The sigma factor SigI, an RNA polymerase subunit from Thermoactinomycetaceae, poses a problem of mixed chemistry. Its largely helical site sets aliphatic and aromatic side chains among arginines, glutamates and serines. A binder has to cover nonpolar surface while leaving the polar groups with water or a suitable partner.

Target sequence: MFQGTDLERRVLQVQGTDSPEQRDELLRELEPDVRRIASRICRRVITRQDDEYIVAYKGMDEAIKSFSPHHKASFLSFAYKVIQRRLVDYFRQEAKYQRVVPFSGPGVREEESYHPEIVAQSFERHKKEEIMQMRRSEIEIFKEALERHGITLTELVKKSPKHRDTRENLFQVAKTLVSDEQLLRQFYRQRKSDKNMAEKLGLHRRTLSRHRTYLIALTILVVEDLTLMRSYVGL

Starting minibinder, 83 residues: SRNRGRDRPLTPEEQREFEKLVEQVKQAARAMLNLFPGGTSLARLKQFFLRLLAVYDLGDSQIDIIMDAVEEQYNEYMEEAAN

This is the structural model for those sequences.
């Protein structure tokens, strides 16, 4: 499992040791980040079989080699920019070659005759719009999901339990809820806790009622698949 | 200013959007500190936000401002917990 400042320390260490084995290990650990970054830029799921994966993987390798300890930007922020530039360049080359070579399918239509510069401009505009859409952070998604349940971040902060034991117990309850789709649906439908639901969750009725806001927030992390937040909390 | 390459002064609109982002990060930091029991460190919290912000086109000074805001929220949370 990969952690924040540990990543930057390892990148700098790998730069300094000139060890192909350590760099390969670091690249393997970063592979999920490569796929996530590539998928966001490409606006589709990118797998190891896609050409875009190879481009993004090489971009991550270059980021490891070129990251400077004197930069104020985080390594992943730097890597994102490197990968983004390489993928944009790849798409420009792909659009150019798509016009000339690979398309020889039957039934080529008149509406497919295009000018390379017009297609390239349209492709670039589309990619910019996709990149802007990908800027929608997990924070925004989380706030919107909370809002659908009538909860604000301010309210969540105010109503969050203070005792560690209570938080840890409720964390396990949230795991139970998200593992059972029927139970989760029943939980969401109830405006106030009832005795039957509390018994199913192993809670007193008052405890469930008091902490419903917090439980909803925890379940949203899984329902919306907020990957960074889930990783941070271990859910 | 002229030596910052692609760095340029923000338009009034860009400045407002950045200030909005800073406020959203402050709220999120407070929520993250309250949602996730056990073991939260400033380093883990900062790295979470660095990964979150990787998809934004932010300059070094903007990232510094945001990380200072995150640290401020962490320190306030820890002071409140000590009381």
């Amino acid at each position: 499992m990969f952690q924040g400042t540990d990543l930057e320390r390892r990148v700098l260490q790998v730069q300094g040791t000139d060890s192909p084995e350590q760099r390969d290990e670091l690249l393997r650990e970063l592979e999920p980040d490569v796929r996530r970054i590539a998928s966001r830029i490409c606006r589709r799921v990118i797998t190891r079989q896609d050409d875009e994966y190879i481009v993004a993987y090489k971009g991550m390798d270059e980021a490891i080699k070129s990251f400077s300890p004197h930069h104020k930007a985080s390594f992943l922020s730097f890597a994102y920019k490197v990968i983004q530039r390489r993928l944009v360049d790849y798409f420009r080359q792909e659009a150019k070659y798509q016009r000339v070579v690979p398309f020889s399918g039957p039934g080529v239509r008149e509406e497919e005759s295009y000018h390379p510069e017009i297609v390239a401009q349209s492709f670039e505009r589309h990619k910019k719009e996709e990149i802007m859409q990908m800027r929608r952070s997990e924070i925004e998604i989380f706030k919107e999901a909370l809002e659908r349940h009538g909860i604000t971040l301010t309210e969540l902060v105010k109503k969050s339990p203070k005792h560690r034991d209570t938080r840890e117990n409720l964390f396990q309850v949230a795991k139970t809820l998200v593992s059972d789709e029927q139970l989760l649906r029943q939980f969401y439908r109830q405006r106030k806790s009832d005795k039957n639901m509390a018994e199913k969750l192993g809670l007193h009725r008052r405890t469930l009622s008091r902490h419903r806001t917090y439980l909803i927030a925890l379940t949203i992390l899984v329902v919306e698949d907020l990957t960074l937040m889930r990783s941070y909390v271990g859910l | 200013s002229r030596n910052r390459g692609r760095d340029r002064p923000l338009t009034p609109e860009e400045q407002r959007e950045f200030e909005k982002l800073v406020e959203q990060v402050k709220q999120a930091a407070r929520a993250m500190l309250n949602l996730f029991p056990g073991g939260t460190s400033l380093a883990r919290l900062k790295q979470f936000f660095l990964r979150l912000l990787a998809v934004y086109d932010l300059g070094d000074s903007q990232i510094d401002i945001i990380m200072d805001a995150v640290e401020e929220q962490y320190n306030e949370y820890m002071e409140e917990a000590a009381n």

All structures here are computed, and each effect on binding is a judgment drawn from the predicted interface rather than a measurement.

Residues belong to the binder unless marked as the target's. At the start, helix 1 places Met32 against target Met229 and Tyr232, and Leu35 against target Phe142, Leu156 and Tyr214. Helix 2 lies against target Ile139, Leu228 and Tyr232. Each trial edits the best design so far, called the reference, and is compared with it.

## Trial 1: Asp57Glu

Asp57Glu is predicted to be harmless, and the starting design remains the reference. In the loop after helix 2, Asp57 only grazes target Arg135. The longer glutamate keeps the charge and forms a salt bridge with target Arg43. Exposed charges are already well solvated, which may be why pairing them brings no clear gain.

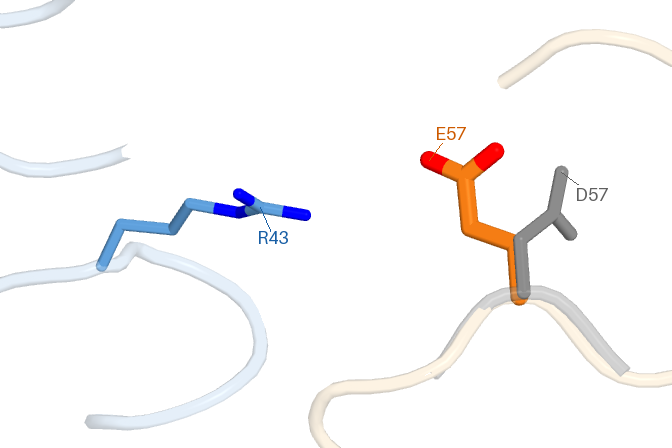
Asp57Glu near target Arg43, with the old side chain gray, the new one orange and the target blue. Only one of the repeated predictions is pictured each time, with dashes for its possible hydrogen bonds; the text counts only contacts that most of the models share.

## Trial 2: Asn34Glu/Ile63Trp

Asn34Glu/Ile63Trp comes out behind in the prediction. Asn34, in helix 1, rests on target Ser160 and hydrogen-bonds to target Arg167, whereas glutamate merely brushes target Val157. In helix 3, Ile63 has no lasting contact, and tryptophan hardly reaches target Val88. The binder shifts, and Tyr77 also loses its hydrogen bond to target Arg167. These losses may explain the setback, but neither edit can be singled out.

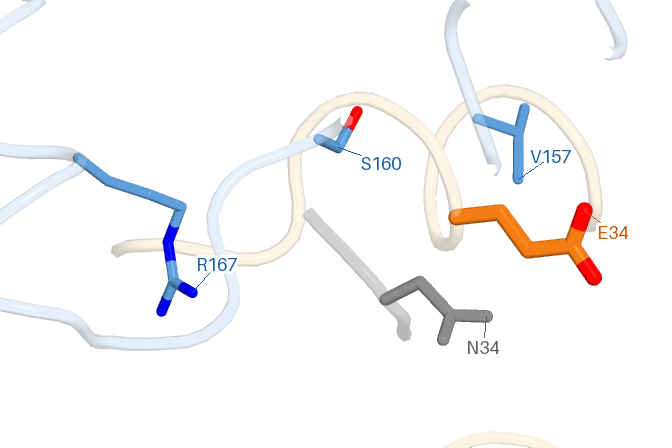
Asn34Glu with target Val157, Ser160 and Arg167.

## Trial 3: Ala43Thr/Arg51Glu

The helix 2 pair Ala43Thr/Arg51Glu is predicted to be harmful. Position 43 makes no steady contact in either form. Arg51 lies against target Leu76 and Leu228, while glutamate keeps only the latter. Shorter reach or reversed charge could be responsible, though threonine's weaker taste for helices could also contribute.

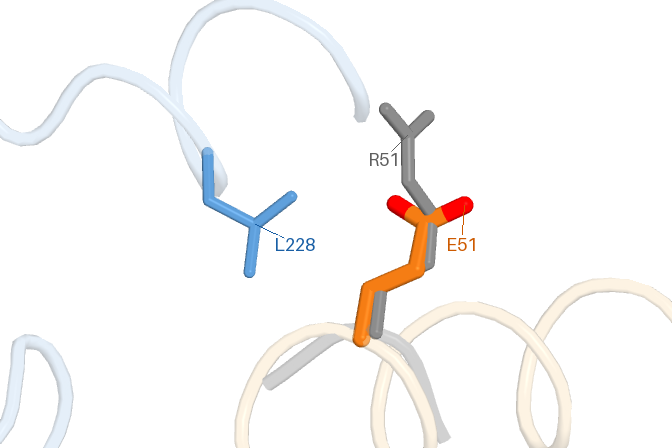
Arg51Glu beside target Leu228.

## Trial 4: Asn34Ser/Arg51Leu

With Asn34Ser/Arg51Leu, the prediction is essentially unchanged. Serine gives up the hydrogen bond to target Arg167. Leucine stays on target Leu228 and trades target Leu76 for Phe91. As the binder moves, Leu35 reaches target Leu218 and Tyr56 hydrogen-bonds to target Ser137, so gains may offset losses.

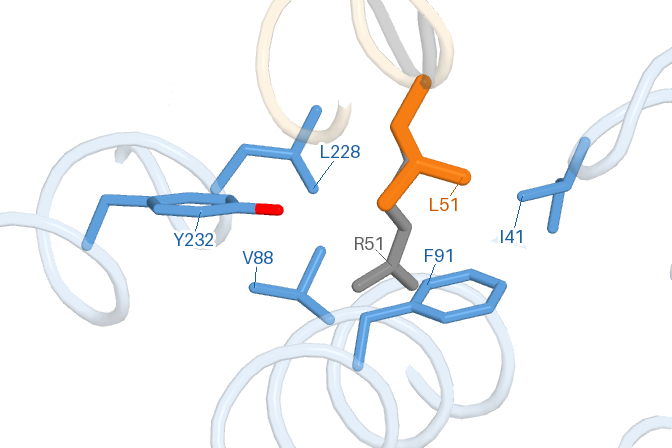
Arg51Leu with target Phe91, Leu228 and Tyr232.

## Trial 5: Leu52Lys/Asp64Pro

Leu52Lys/Asp64Pro comes out far behind, and the prediction cannot place the binder reliably. In the reference, Leu52 of helix 2 nestles among target Ser137, Glu138, Ile139 and Leu228, and Asp64 of helix 3 forms a salt bridge with target Lys72. Lysine would bring charge into a partly nonpolar spot, while proline would remove the bridge and could disrupt the helix. Either might be enough.

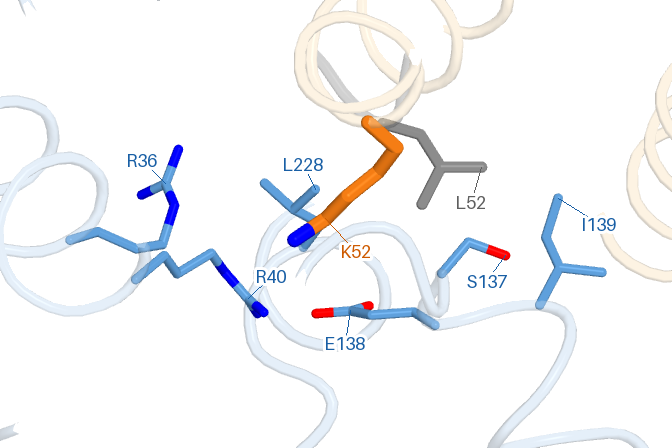
Leu52Lys overlaid on the reference pose, with target Ser137, Glu138, Ile139 and Leu228.

## Trial 6: Val55Gly

Val55Gly is predicted to be harmful. From the loop after helix 2, valine leans on target Tyr80 and Arg135, whereas glycine only skims target Met132. Removing the side chain probably costs packing and loosens the loop. New contacts from Thr40 and Leu45 to target Tyr232 do not make up the difference.

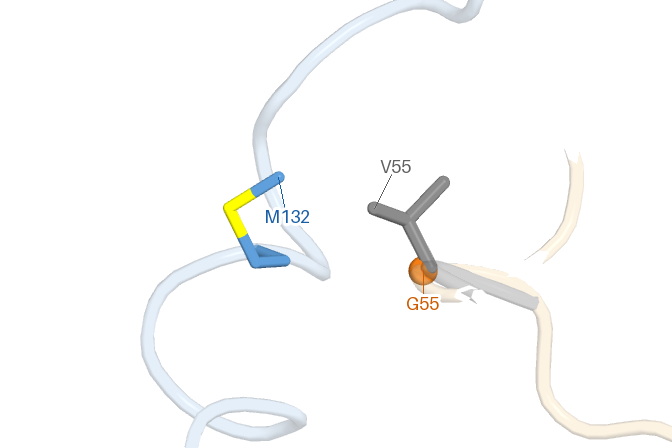
Val55Gly near target Met132.

## Trial 7: Arg30Asp/Tyr77Ile

The prediction puts Arg30Asp/Tyr77Ile about level with the reference. Position 30, in helix 1, stays against target Val157 despite the charge reversal. In helix 3, isoleucine cannot make the tyrosine's hydrogen bond to target Arg167. That bond may be dispensable, or balanced by new ones from Thr40 to target Tyr232 and from Arg44 to the backbone of target Ser231.

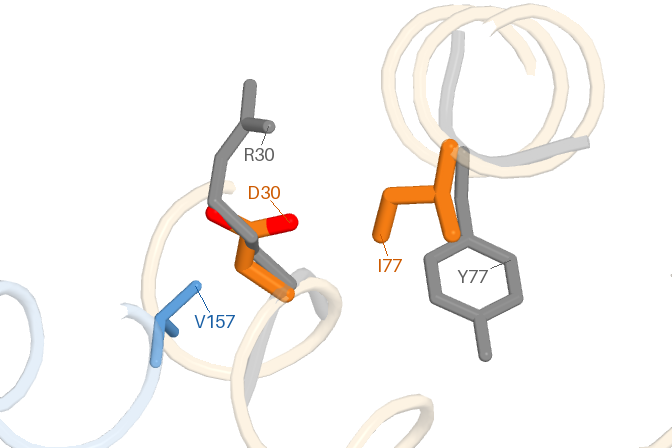
Arg30Asp/Tyr77Ile with target Val157.

## Trial 8: Val55Ala/Asp64Gly

Val55Ala/Asp64Gly falls behind in the prediction. Alanine replaces valine's packing with faint contact to target Met132 and Arg135, and glycine drops the salt bridge to target Lys72. As in trial 6, this suggests that position 55 benefits from some bulk, although glycine in helix 3 may share the blame.

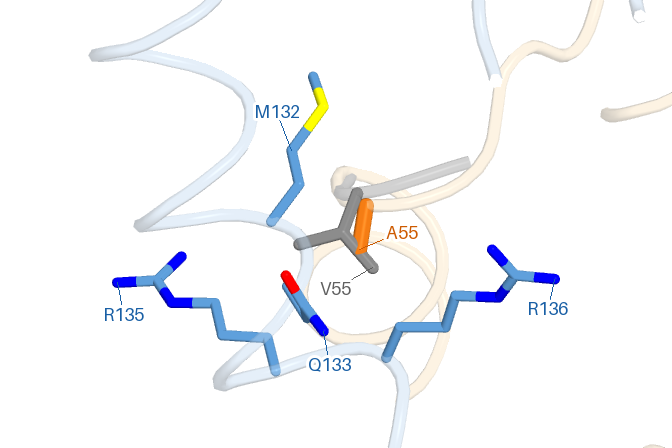
Val55Ala with target Met132, Gln133, Arg135 and Arg136.

## Trial 9: Asn34Ile

Asn34Ile makes little predicted difference. The asparagine's side-chain hydrogen bond to target Arg167 disappears, but isoleucine lies against target Val157 and Ser160, and its backbone bonds to target Arg167 and Tyr214. The amide therefore seems replaceable.

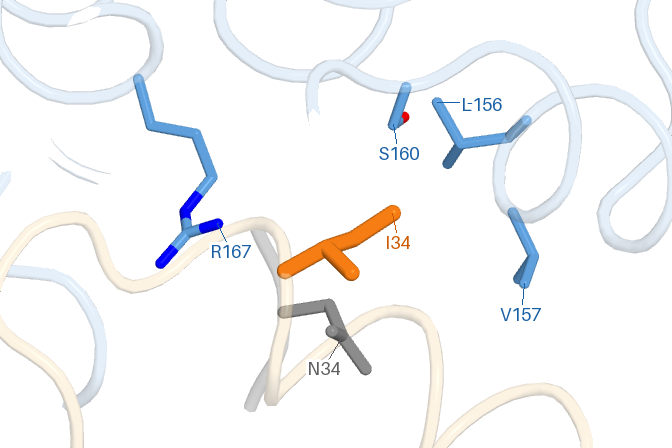
Asn34Ile among target Leu156, Val157, Ser160 and Arg167.

## Trial 10: Leu35Lys/Arg44Leu

Leu35Lys/Arg44Leu is predicted to be very harmful, leaving no trustworthy arrangement of the complex. Leu35 normally sits against target Phe142, Leu156 and Tyr214, where burying a charge should be costly. Arg44, in helix 2, lies on target Tyr232 and hydrogen-bonds to its backbone, a bond that a leucine side chain cannot make. Both explanations are plausible, and the trial does not separate them.

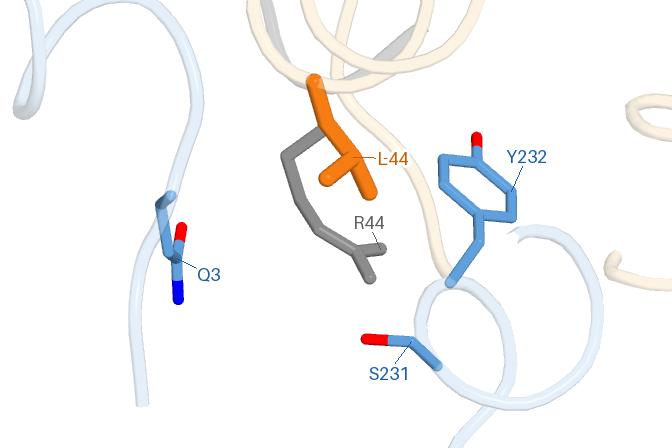
Arg44Leu overlaid on the reference pose, with target Ser231 and Tyr232.

## Trial 11: Pro37Lys/Phe48Tyr

In the prediction, Pro37Lys/Phe48Tyr trails the reference. Pro37, in the loop after helix 1, contacts target Arg167 and Glu168; lysine keeps only the arginine, adding a backbone hydrogen bond to it. In helix 2, tyrosine retains phenylalanine's contacts with target Leu228, Met229 and Tyr232. The local contacts explain little, but a looser loop or a poorly accommodated hydroxyl could matter.

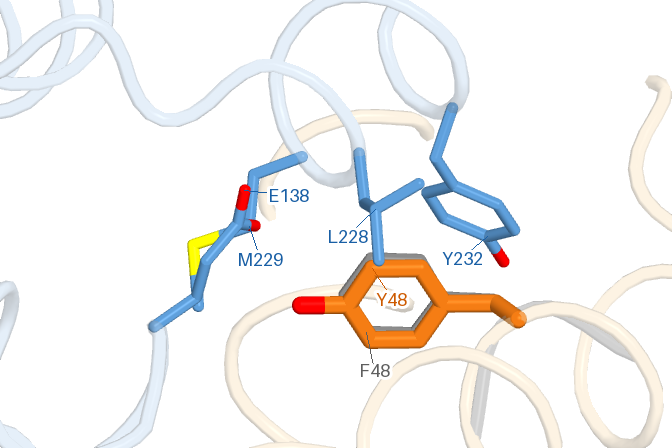
Phe48Tyr with target Glu138, Leu228, Met229 and Tyr232.

## Trial 12: Leu50Lys/Arg51Ile

Leu50Lys/Arg51Ile, in helix 2, is predicted to be harmful. Position 50 loses a marginal contact with target Ser74, and isoleucine scarcely reaches target Leu228, on which arginine rests. Since leucine keeps that contact in trial 4, shape may matter more than hydrophobicity at position 51, though the lysine's effect remains unknown.

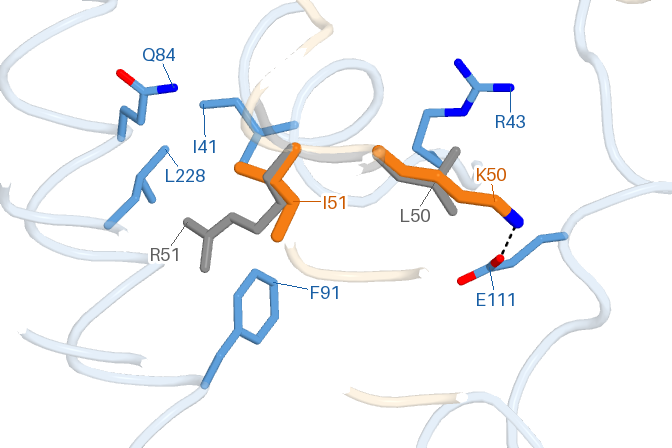
Leu50Lys/Arg51Ile with target residues including Gln84, Phe91 and Leu228.

## Trial 13: Leu52Val/Asp60Leu

Leu52Val/Asp60Leu comes out ahead in the prediction, and both edits enter the reference. Valine keeps leucine's contacts with target Ile139 and Leu228 but withdraws from the polar target residues Ser137 and Glu138. Position 60, in helix 3, has no stable contact before or after. The binder resettles, with Val55 leaving target Tyr80 and meeting target Ser137, and Tyr56 hydrogen-bonding to target Glu140. The smaller side chain may permit this fit, but this pair alone cannot assign credit.

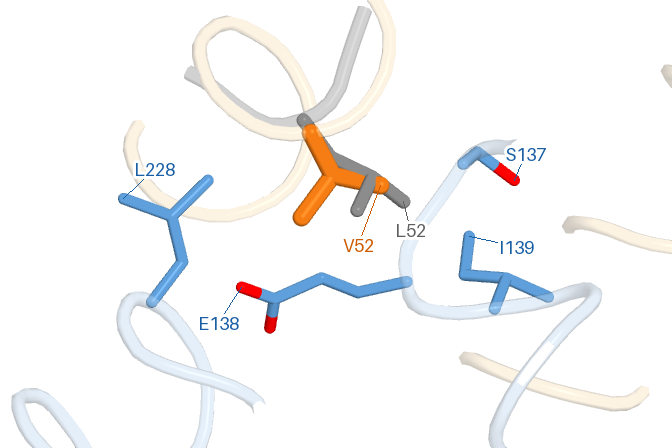
Leu52Val with target Ser137, Glu138, Ile139 and Leu228.

## Trial 14: Val52Leu

The reversion Val52Leu is predicted to be harmful, so valine stays. Leucine contacts target Glu138 and Ile139 but loses valine's hold on target Leu228. Because Leu60 is present in both designs, this comparison isolates position 52. Valine is favored, probably because its compact shape better suits the nonpolar patch.

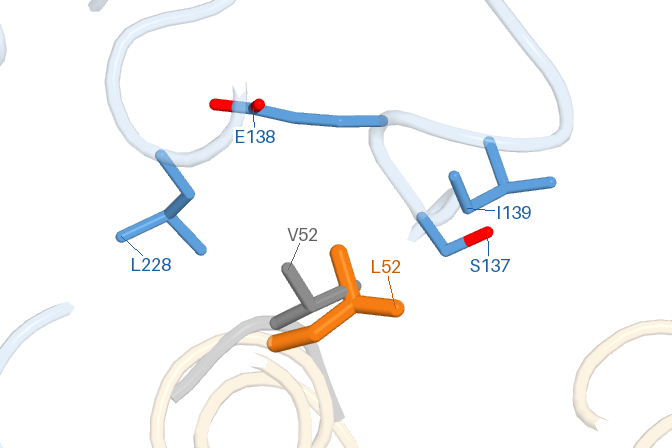
Val52Leu with target Ser137, Glu138, Ile139 and Leu228.

## Trial 15: Gly39Pro

Gly39Pro is predicted to be helpful and is carried forward. Glycine, in the loop between helices 1 and 2, has no persistent contact, and proline only grazes target Arg164. The binder shifts, gaining a hydrogen bond from Gln27 to target Thr154, while Leu35 leaves target Phe142. Proline's own contact hardly explains the gain; it may instead hold the loop in a useful shape.

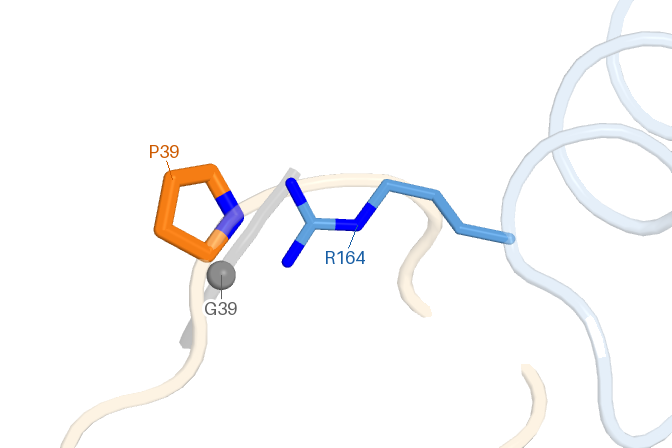
Gly39Pro near target Arg164.

## The resulting design

The best design carries Gly39Pro/Leu52Val/Asp60Leu. It comes out far ahead of the start in the prediction, with a confidently modelled interface.

Final sequence: SRNRGRDRPLTPEEQREFEKLVEQVKQAARAMLNLFPGPTSLARLKQFFLRVLAVYDLGLSQIDIIMDAVEEQYNEYMEEAAN

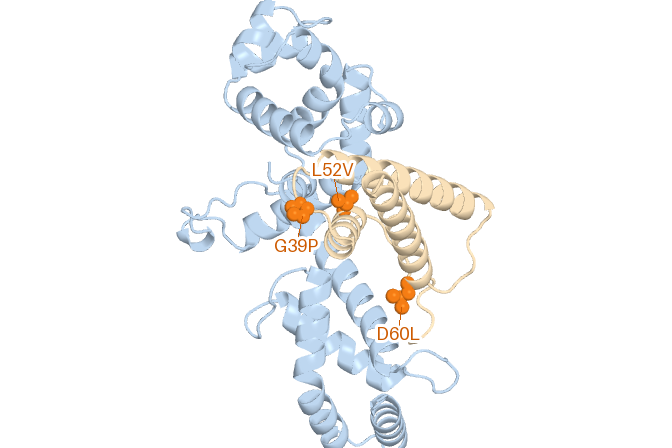
The final complex, with the target pale blue, the binder pale orange and the side chains of Gly39Pro/Leu52Val/Asp60Leu as orange spheres.

The predictions favor a nonpolar core. Met32, Phe36, Leu45 and Phe48 gather around target Tyr232, Leu35 meets target Tyr214 and Leu218, and Ala28, Phe49 and Val52 cover target Ile139. Several of these positions are untested, so their roles rest on the model alone. Around them, Gln27, Arg44 and Tyr56 supply hydrogen bonds, while those from the side chains of Asn34 and Tyr77 appear replaceable.

The clearest predicted preferences are valine over leucine at position 52, proline over glycine at 39, and valine over glycine at 55. Leu60 has no demonstrated benefit of its own. With less certainty, because the edits come in pairs, the predictions favor keeping Pro37, Arg44 and Phe48, using arginine or leucine at 51, and avoiding both lysine at 35 or 52 and helix-breaking residues at 64.